The target is a carboxypeptidase regulatory-like domain-containing protein from Planctomycetota, or possibly one domain of it. The site comprises several strands and their neighbouring loops, including a long loop rich in glycine and proline.

Target sequence: MKLPYVLTSRLATTTLAAIALIGLTGCGSGAGVAPVSGTVTLDGQPLANALVSFYPQEEGKRFSTGTTDASGRYELVYTNDQHGAAIGKHTVKITTATVQGEGGPARPPKEKLPAKYNDESKLIVDVTSGSNDSTNFDLQSK

Starting minibinder, 65 residues: QNFEYDVDEIDEIDDYGYSFLIELKDKKKTIPVKAKSKEALRRAIKAIKEYYPGATLKLYQIPKQ

Computed backbone of the complex, before any changes:
Amino acid sequence: MKLPYVLTSRLATTTLAAIALIGLTGCGSGAGVAPVSGTVTLDGQPLANALVSFYPQEEGKRFSTGTTDASGRYELVYTNDQHGAAIGKHTVKITTATVQGEGGPARPPKEKLPAKYNDESKLIVDVTSGSNDSTNFDLQSK
Amino acid sequence: QNFEYDVDEIDEIDDYGYSFLIELKDKKKTIPVKAKSKEALRRAIKAIKEYYPGATLKLYQIPKQ
Repeated sequence: MKLPYVLTSRLATTTLAAIALIGLTGCGSGAGVAPVSGTVTLDGQPLANALVSFYPQEEGKRFSTGTTDASGRYELVYTNDQHGAAIGKHTVKITTATVQGEGGPARPPKEKLPAKYNDESKLIVDVTSGSNDSTNFDLQSK
Repeated sequence: QNFEYDVDEIDEIDDYGYSFLIELKDKKKTIPVKAKSKEALRRAIKAIKEYYPGATLKLYQIPKQ
């Protein structure tokens, strides 16, 4: 579908013009964003203050984040004014090692989660249109 | 698109907030930072650089949480 059209043929222009116009007018911005929420547990217990990040696999799309509360619940934020995540597949990273602002020059906090949930994550979630309100992560420390 | 900053651009950060994902590209590591001011953000970045000397940092601004 993203292949170049045949140049300069007057007959070919009628068959490809609509595709080219759609490409020019669309900008690809149909910014489908859907709500995403769920819970995070570690070894069966709610995991509070964990940052959940959804990185779209499609380049050029905005990633979304949410921080878990005391019950382990999170809701993704896309912008300051919009909740959710872009529709499509995301790589998910979950980390507890957030650096807080008034910390001294001490090292970053120690990550409590295995690397397979953050720096080495292969967690994939497909964000669909409609509600994604049971997007849960039941993590294990080992 | 996410707002991306280099370390030398901290003074240009808008009022969107001082929460960032900091990518250490040569370590394949991402460190979240929640700061309440530009000065607190600078202190956090300095600490990260001391713990990971020589790392190249990219700062991705995230919404306030």

All structures and binding outcomes here are computed predictions, not measurements. Each round mutates the best binder so far, called the incumbent, and is judged against it.

## Round 1: positions 16 and 64

The binder changes Y to R at position 16 and K to H at position 64. Both original loop residues hydrogen-bond to target N80, and Y16 also to target R62. The predicted result is impaired binding. R16 finds no lasting partner and H64 only grazes N80, so lost hydrogen bonds probably contribute, though neither mutation can be singled out.

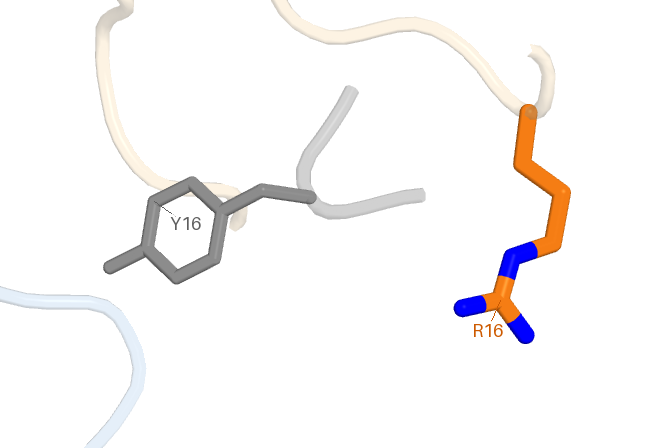
Y to R at position 16, with the old side chain gray and the new orange; target residues, blue in close-ups, are too distant to appear here. Only one of the repeated predictions is pictured each time, with dashes for its possible hydrogen bonds; the description keeps to bonds found in a majority of the models.

## Round 2: position 65

Terminal Q65 hydrogen-bonds to target T65 and rests against target T67. Mutating Q to Y at position 65 is expected to leave binding about as it is, and the incumbent stays. Tyrosine instead meets target L51 and T98, hydrogen-bonding to the latter, apparently an even trade.

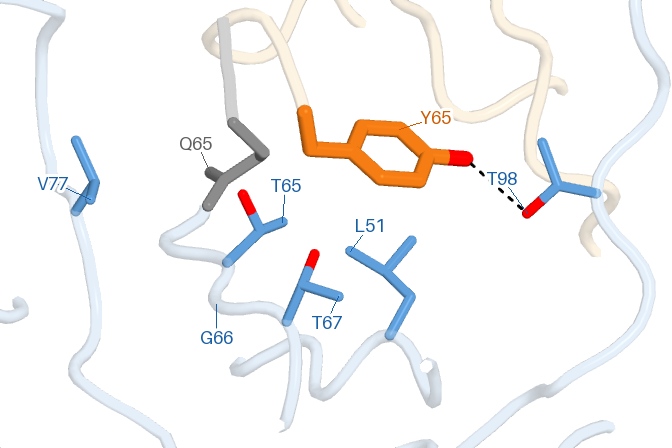
Q to Y at position 65, with target L51, T65, T67 and T98.

## Round 3: positions 2 and 30

Binder N2 lies against target R62 and F63 and hydrogen-bonds to the F63 backbone, while the backbone of binder T30, in strand 2, bonds to target D119. With N to F at position 2 and T to Y at position 30, the complex is predicted to be less stable. F2 keeps the packing and Y30 reaches target Y55, but these rings seem not to repay the lost hydrogen bonds.

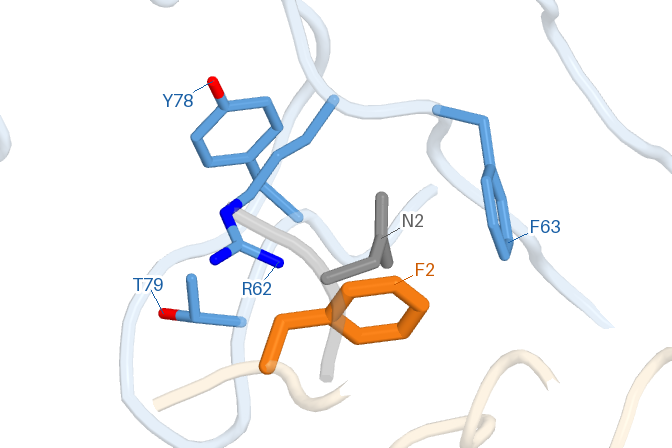
N to F at position 2, with target R62, F63, Y78 and T79.

## Round 4: positions 21 and 65

L to Y at position 21 alters a strand 1 residue touching target Y55 and F63, and Q to S at position 65 shortens the partner of target T65 and T67. The computed effect on binding is unfavorable. The binder shifts, with Y21 against target L51 and S65 disengaged. Tyrosine may fit poorly in the leucine's place, although the pairing leaves this uncertain.

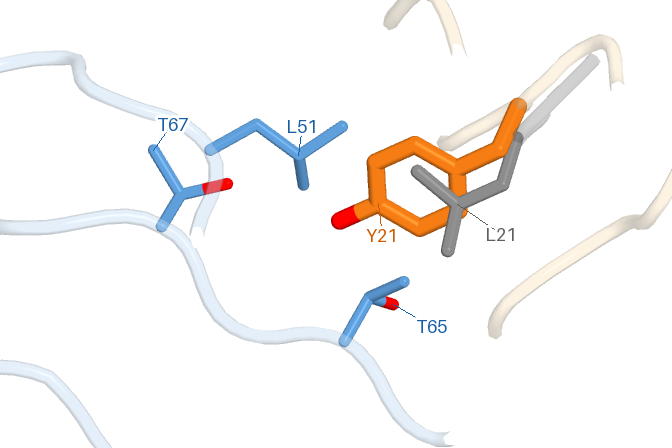
L to Y at position 21, with target L51, T65 and T67.

## Round 5: position 47

The binder changes A to E at position 47, a helix residue touching target A106. Essentially no net effect on binding is predicted, and alanine stays. Glutamate still touches only A106, suggesting that its length and charge find no use here.

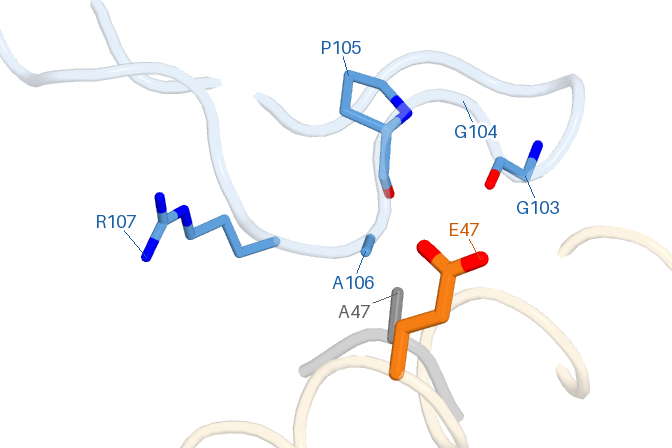
A to E at position 47, beside target G103 through R107.

## Round 6: position 33

Binder V33, in strand 2, sits against target V99. Mutating V to T at position 33 is expected to make little difference to binding, and it is not kept. Threonine preserves the contact, probably because it shares valine's branched shape.

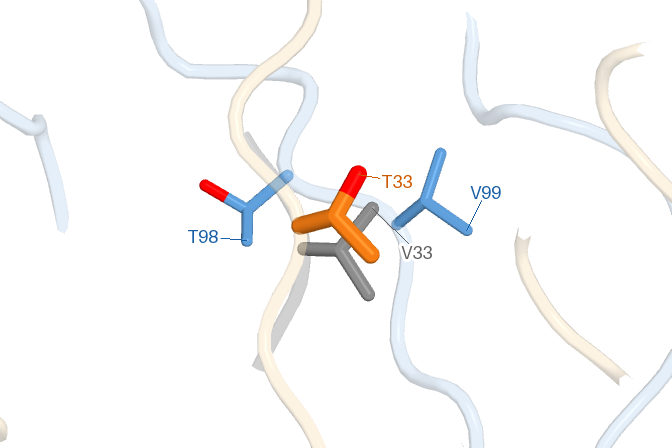
V to T at position 33, with target T98 and V99.

## Round 7: positions 36 and 48

Binder loop residue K36 forms a salt bridge with target E102, and helix residue I48 brushes target P108. Given K to N at position 36 and I to K at position 48, the modelled complex is far less stable. No reliable arrangement emerges, so contacts cannot explain the result. Losing the bridge and placing a charge near nonpolar surface are both plausible causes.

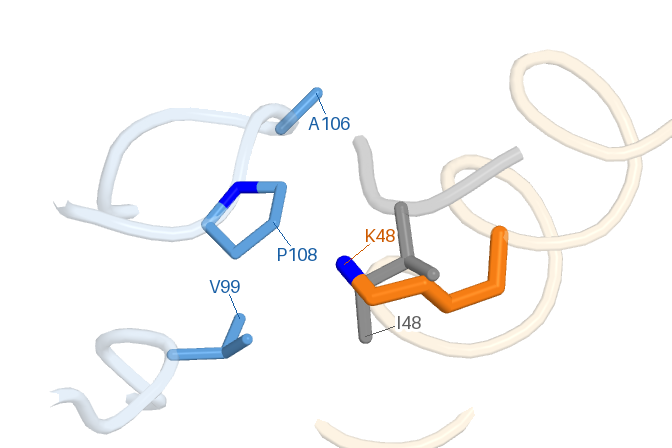
I to K at position 48, with target V99, A106 and P108.

## Round 8: position 29

K to E at position 29 reverses the charge of a strand 2 residue salt-bridged to target D119. The predicted effect on binding is unfavorable. E29 places its carboxylate near that of D119, presumably turning attraction into repulsion.

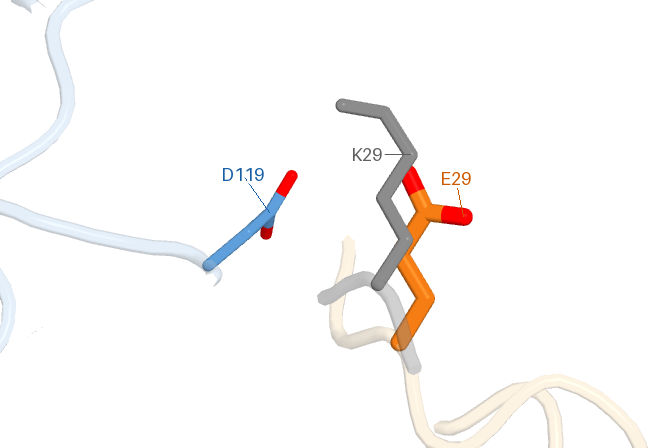
K to E at position 29, with target D119.

## Round 9: position 47

The incumbent, still the starting design, changes A to L at position 47, where alanine touches only target A106. Enhanced binding is predicted, and this becomes the new incumbent. Leucine spans target A106, R107 and P108, and binder Y51 gains a hydrogen bond to R107. Since glutamate brought no gain, nonpolar bulk appears to matter more than size alone.

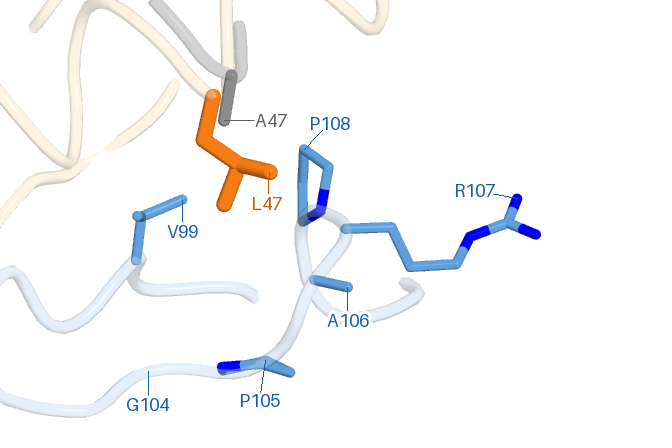
A to L at position 47, with target V99 and G104 through P108.

## Round 10: position 2

Binder N2 contacts target R62 and F63 from the N-terminal loop. Mutating N to P at position 2 is expected to leave binding much the same, so the incumbent stands. Proline makes no lasting contact here, suggesting that asparagine's interactions are dispensable.

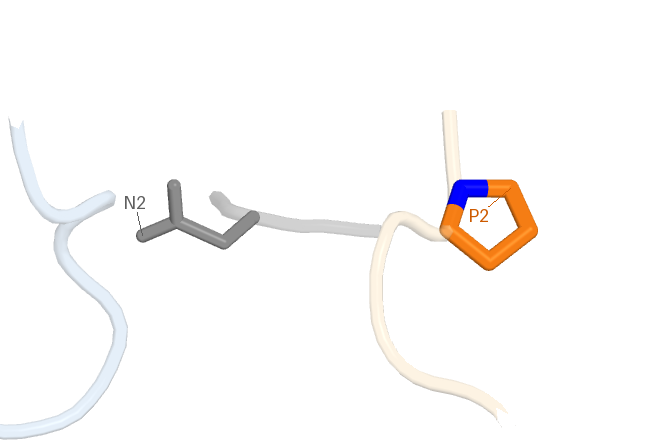
N to P at position 2, with no target residue near enough to draw.

## Round 11: positions 28 and 48

Binder K28, in strand 2, grazes target D119, and binder I48 now rests on target V99. With K to H at position 28 and I to M at position 48, the complex is predicted to be less stable. H28 only skims target K93 and D119, while M48 touches target V99 and P108. The cost may lie elsewhere, as binder Y16 loses contacts with target N80 and binder T30 its bond to D119.

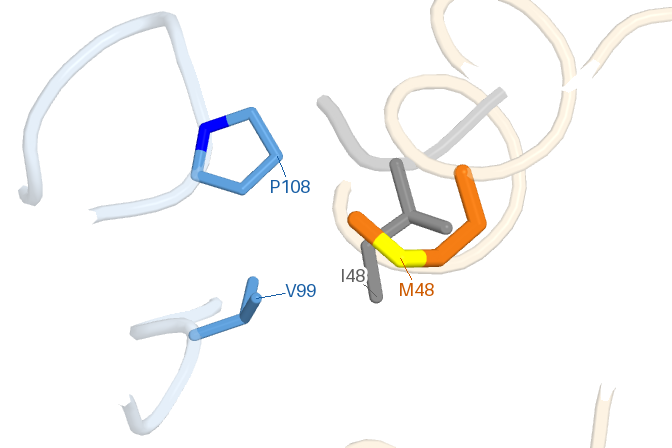
I to M at position 48, with target V99 and P108.

## Round 12: positions 34 and 47

K to Q at position 34 alters a loop residue whose backbone pairs with target V99 and G101. L to A at position 47 trims the side chain covering target A106 through P108. The computed effect on binding is unfavorable. Q34 keeps the pairing and adds a hydrogen bond to target Q100, but A47 reaches only A106. Given round 9, the reversion is the likelier cause.

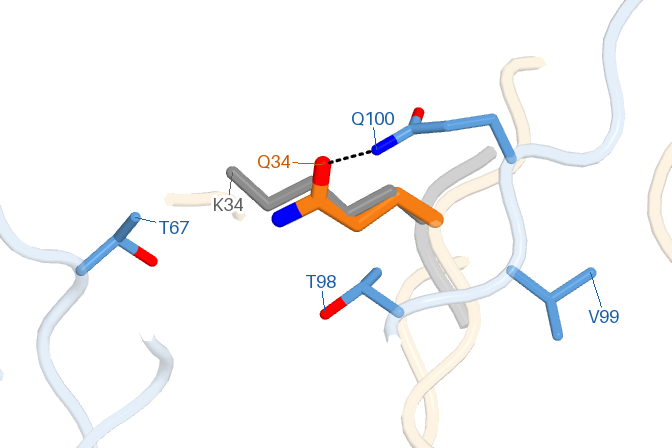
K to Q at position 34, with target T67, T98, V99 and Q100.

## Round 13: positions 29 and 51

The binder changes K to E at position 29, the partner of target D119, and Y to E at position 51, a helix residue contacting target R107 and P108. Little net change in binding is predicted, and neither is kept. E29 again faces a like charge, whereas E51 forms a salt bridge with R107. The effects may cancel.

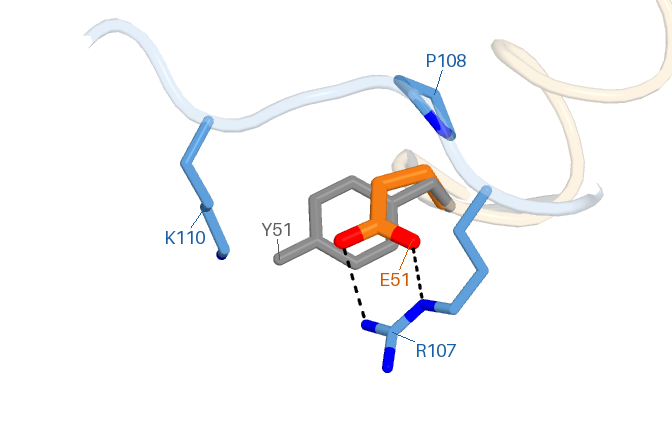
Y to E at position 51, with target R107, P108 and K110.

## Round 14: position 21

Binder L21 lies against the rings of target Y55 and F63. Mutating L to S at position 21 is expected to weaken binding. Serine scarcely reaches target L51, F63 and T65, and is probably too small and polar to cover this hydrophobic patch.

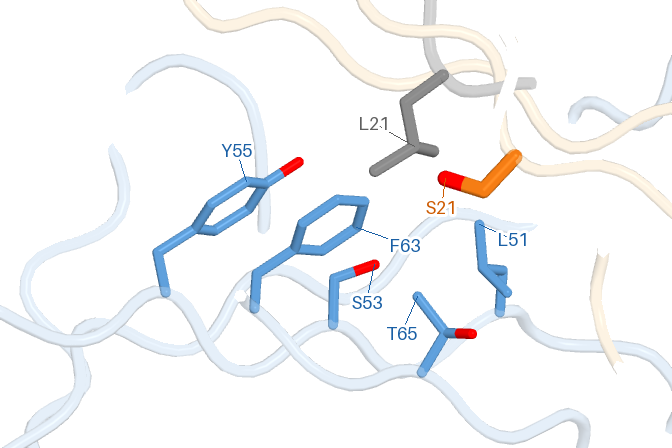
L to S at position 21, with target L51, Y55, F63 and T65.

## Round 15: position 51

Binder Y51 hydrogen-bonds to target R107 and leans on both it and P108. With Y to E at position 51 alone, the complex is predicted to be more stable, giving a new incumbent. E51 forms the salt bridge and retains the P108 contact, while binder R43 gains a hydrogen bond to the target P105 backbone. Charge pairing likely supplies a benefit that E29 masked in round 13.

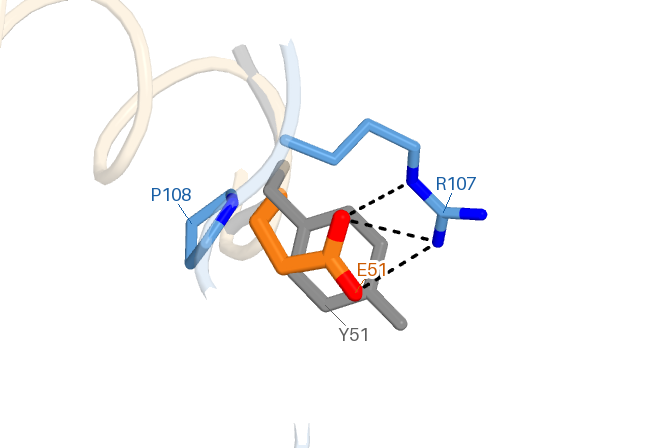
Y to E at position 51, with target R107 and P108.

## Round 16: positions 34 and 43

This round combines K to A at position 34 with R to Y at position 43. K34 touches target T98 besides its backbone pairing, and helix residue R43 hydrogen-bonds to the backbone of target Q100, G101, G104 and P105. The predicted effect on binding is strongly unfavorable. A34 keeps the pairing but loses T98, and Y43 merely brushes target G101 and A106. Losing arginine's network is the likelier cause, though it is not tested alone.

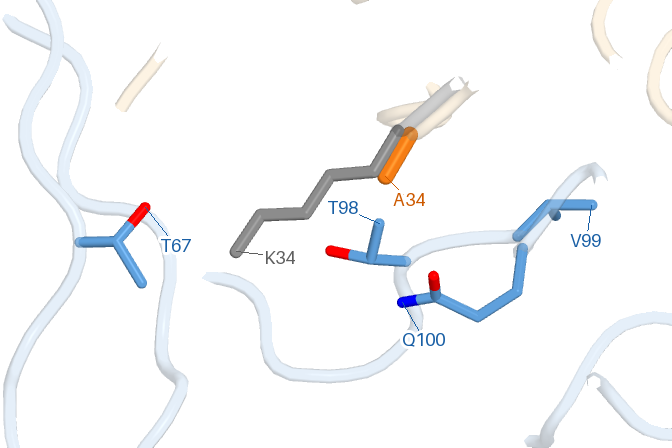
K to A at position 34, with target T67, T98, V99 and Q100.

## Round 17: positions 2 and 18

The binder changes N to P at position 2 and Y to S at position 18, loop sites that lack lasting target contacts in the incumbent. Enhanced binding is predicted, and both are kept. P2 settles against target R62 and F63, S18 stays unengaged, and binder strand 2 gains contacts with target Y55, K93 and A97. Proline alone was neutral in an earlier incumbent, so neither mutation can take sole credit.

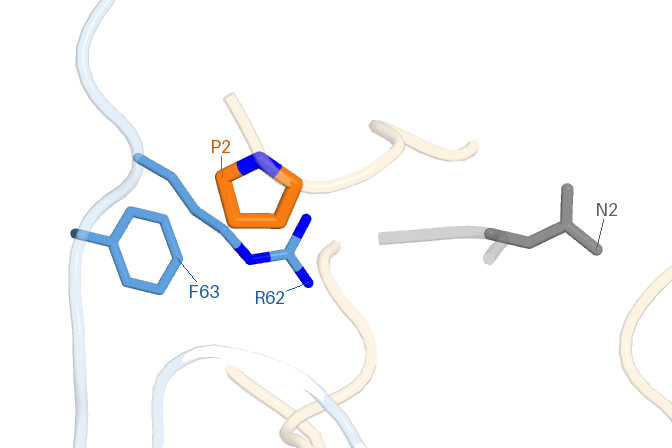
N to P at position 2, with target R62 and F63.

The best design carries P2, S18, L47 and E51. It is predicted to bind far better than the start, with a confidently modelled interface.

Final sequence: QPFEYDVDEIDEIDDYGSSFLIELKDKKKTIPVKAKSKEALRRAIKLIKEEYPGATLKLYQIPKQ

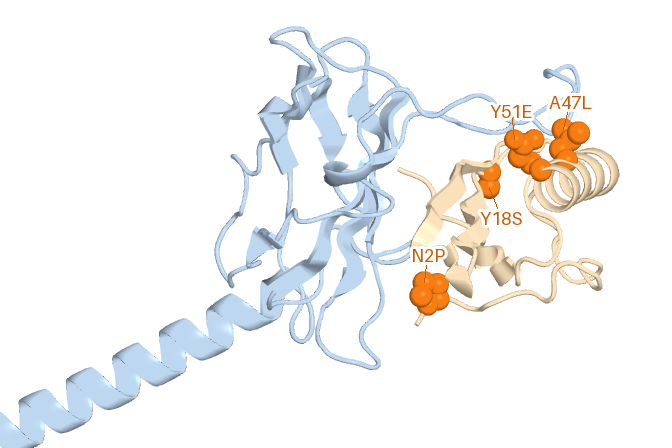
The final complex, with the target pale blue, the binder pale orange and side chains that differ from the start as orange spheres.

The predictions favor a binder that holds the target's long loop. Binder positions 32 and 34 supply backbone pairing, while the helix offers leucine at 47 for target A106 and P108, glutamate at 51 for target R107 and, less certainly, arginine at 43 for the loop backbone and isoleucine at 48 for target V99. On the binder's strands, they favor an aliphatic side chain at 21 against target F63 and a positive charge at 29 opposite target D119.

Binder positions 2, 33 and 65 tolerate some change. The predictions disfavor a small polar residue at 21 and an acid at 29. Evidence from paired mutations also cautions against replacing binder R43 or K36, or putting a charge at 48.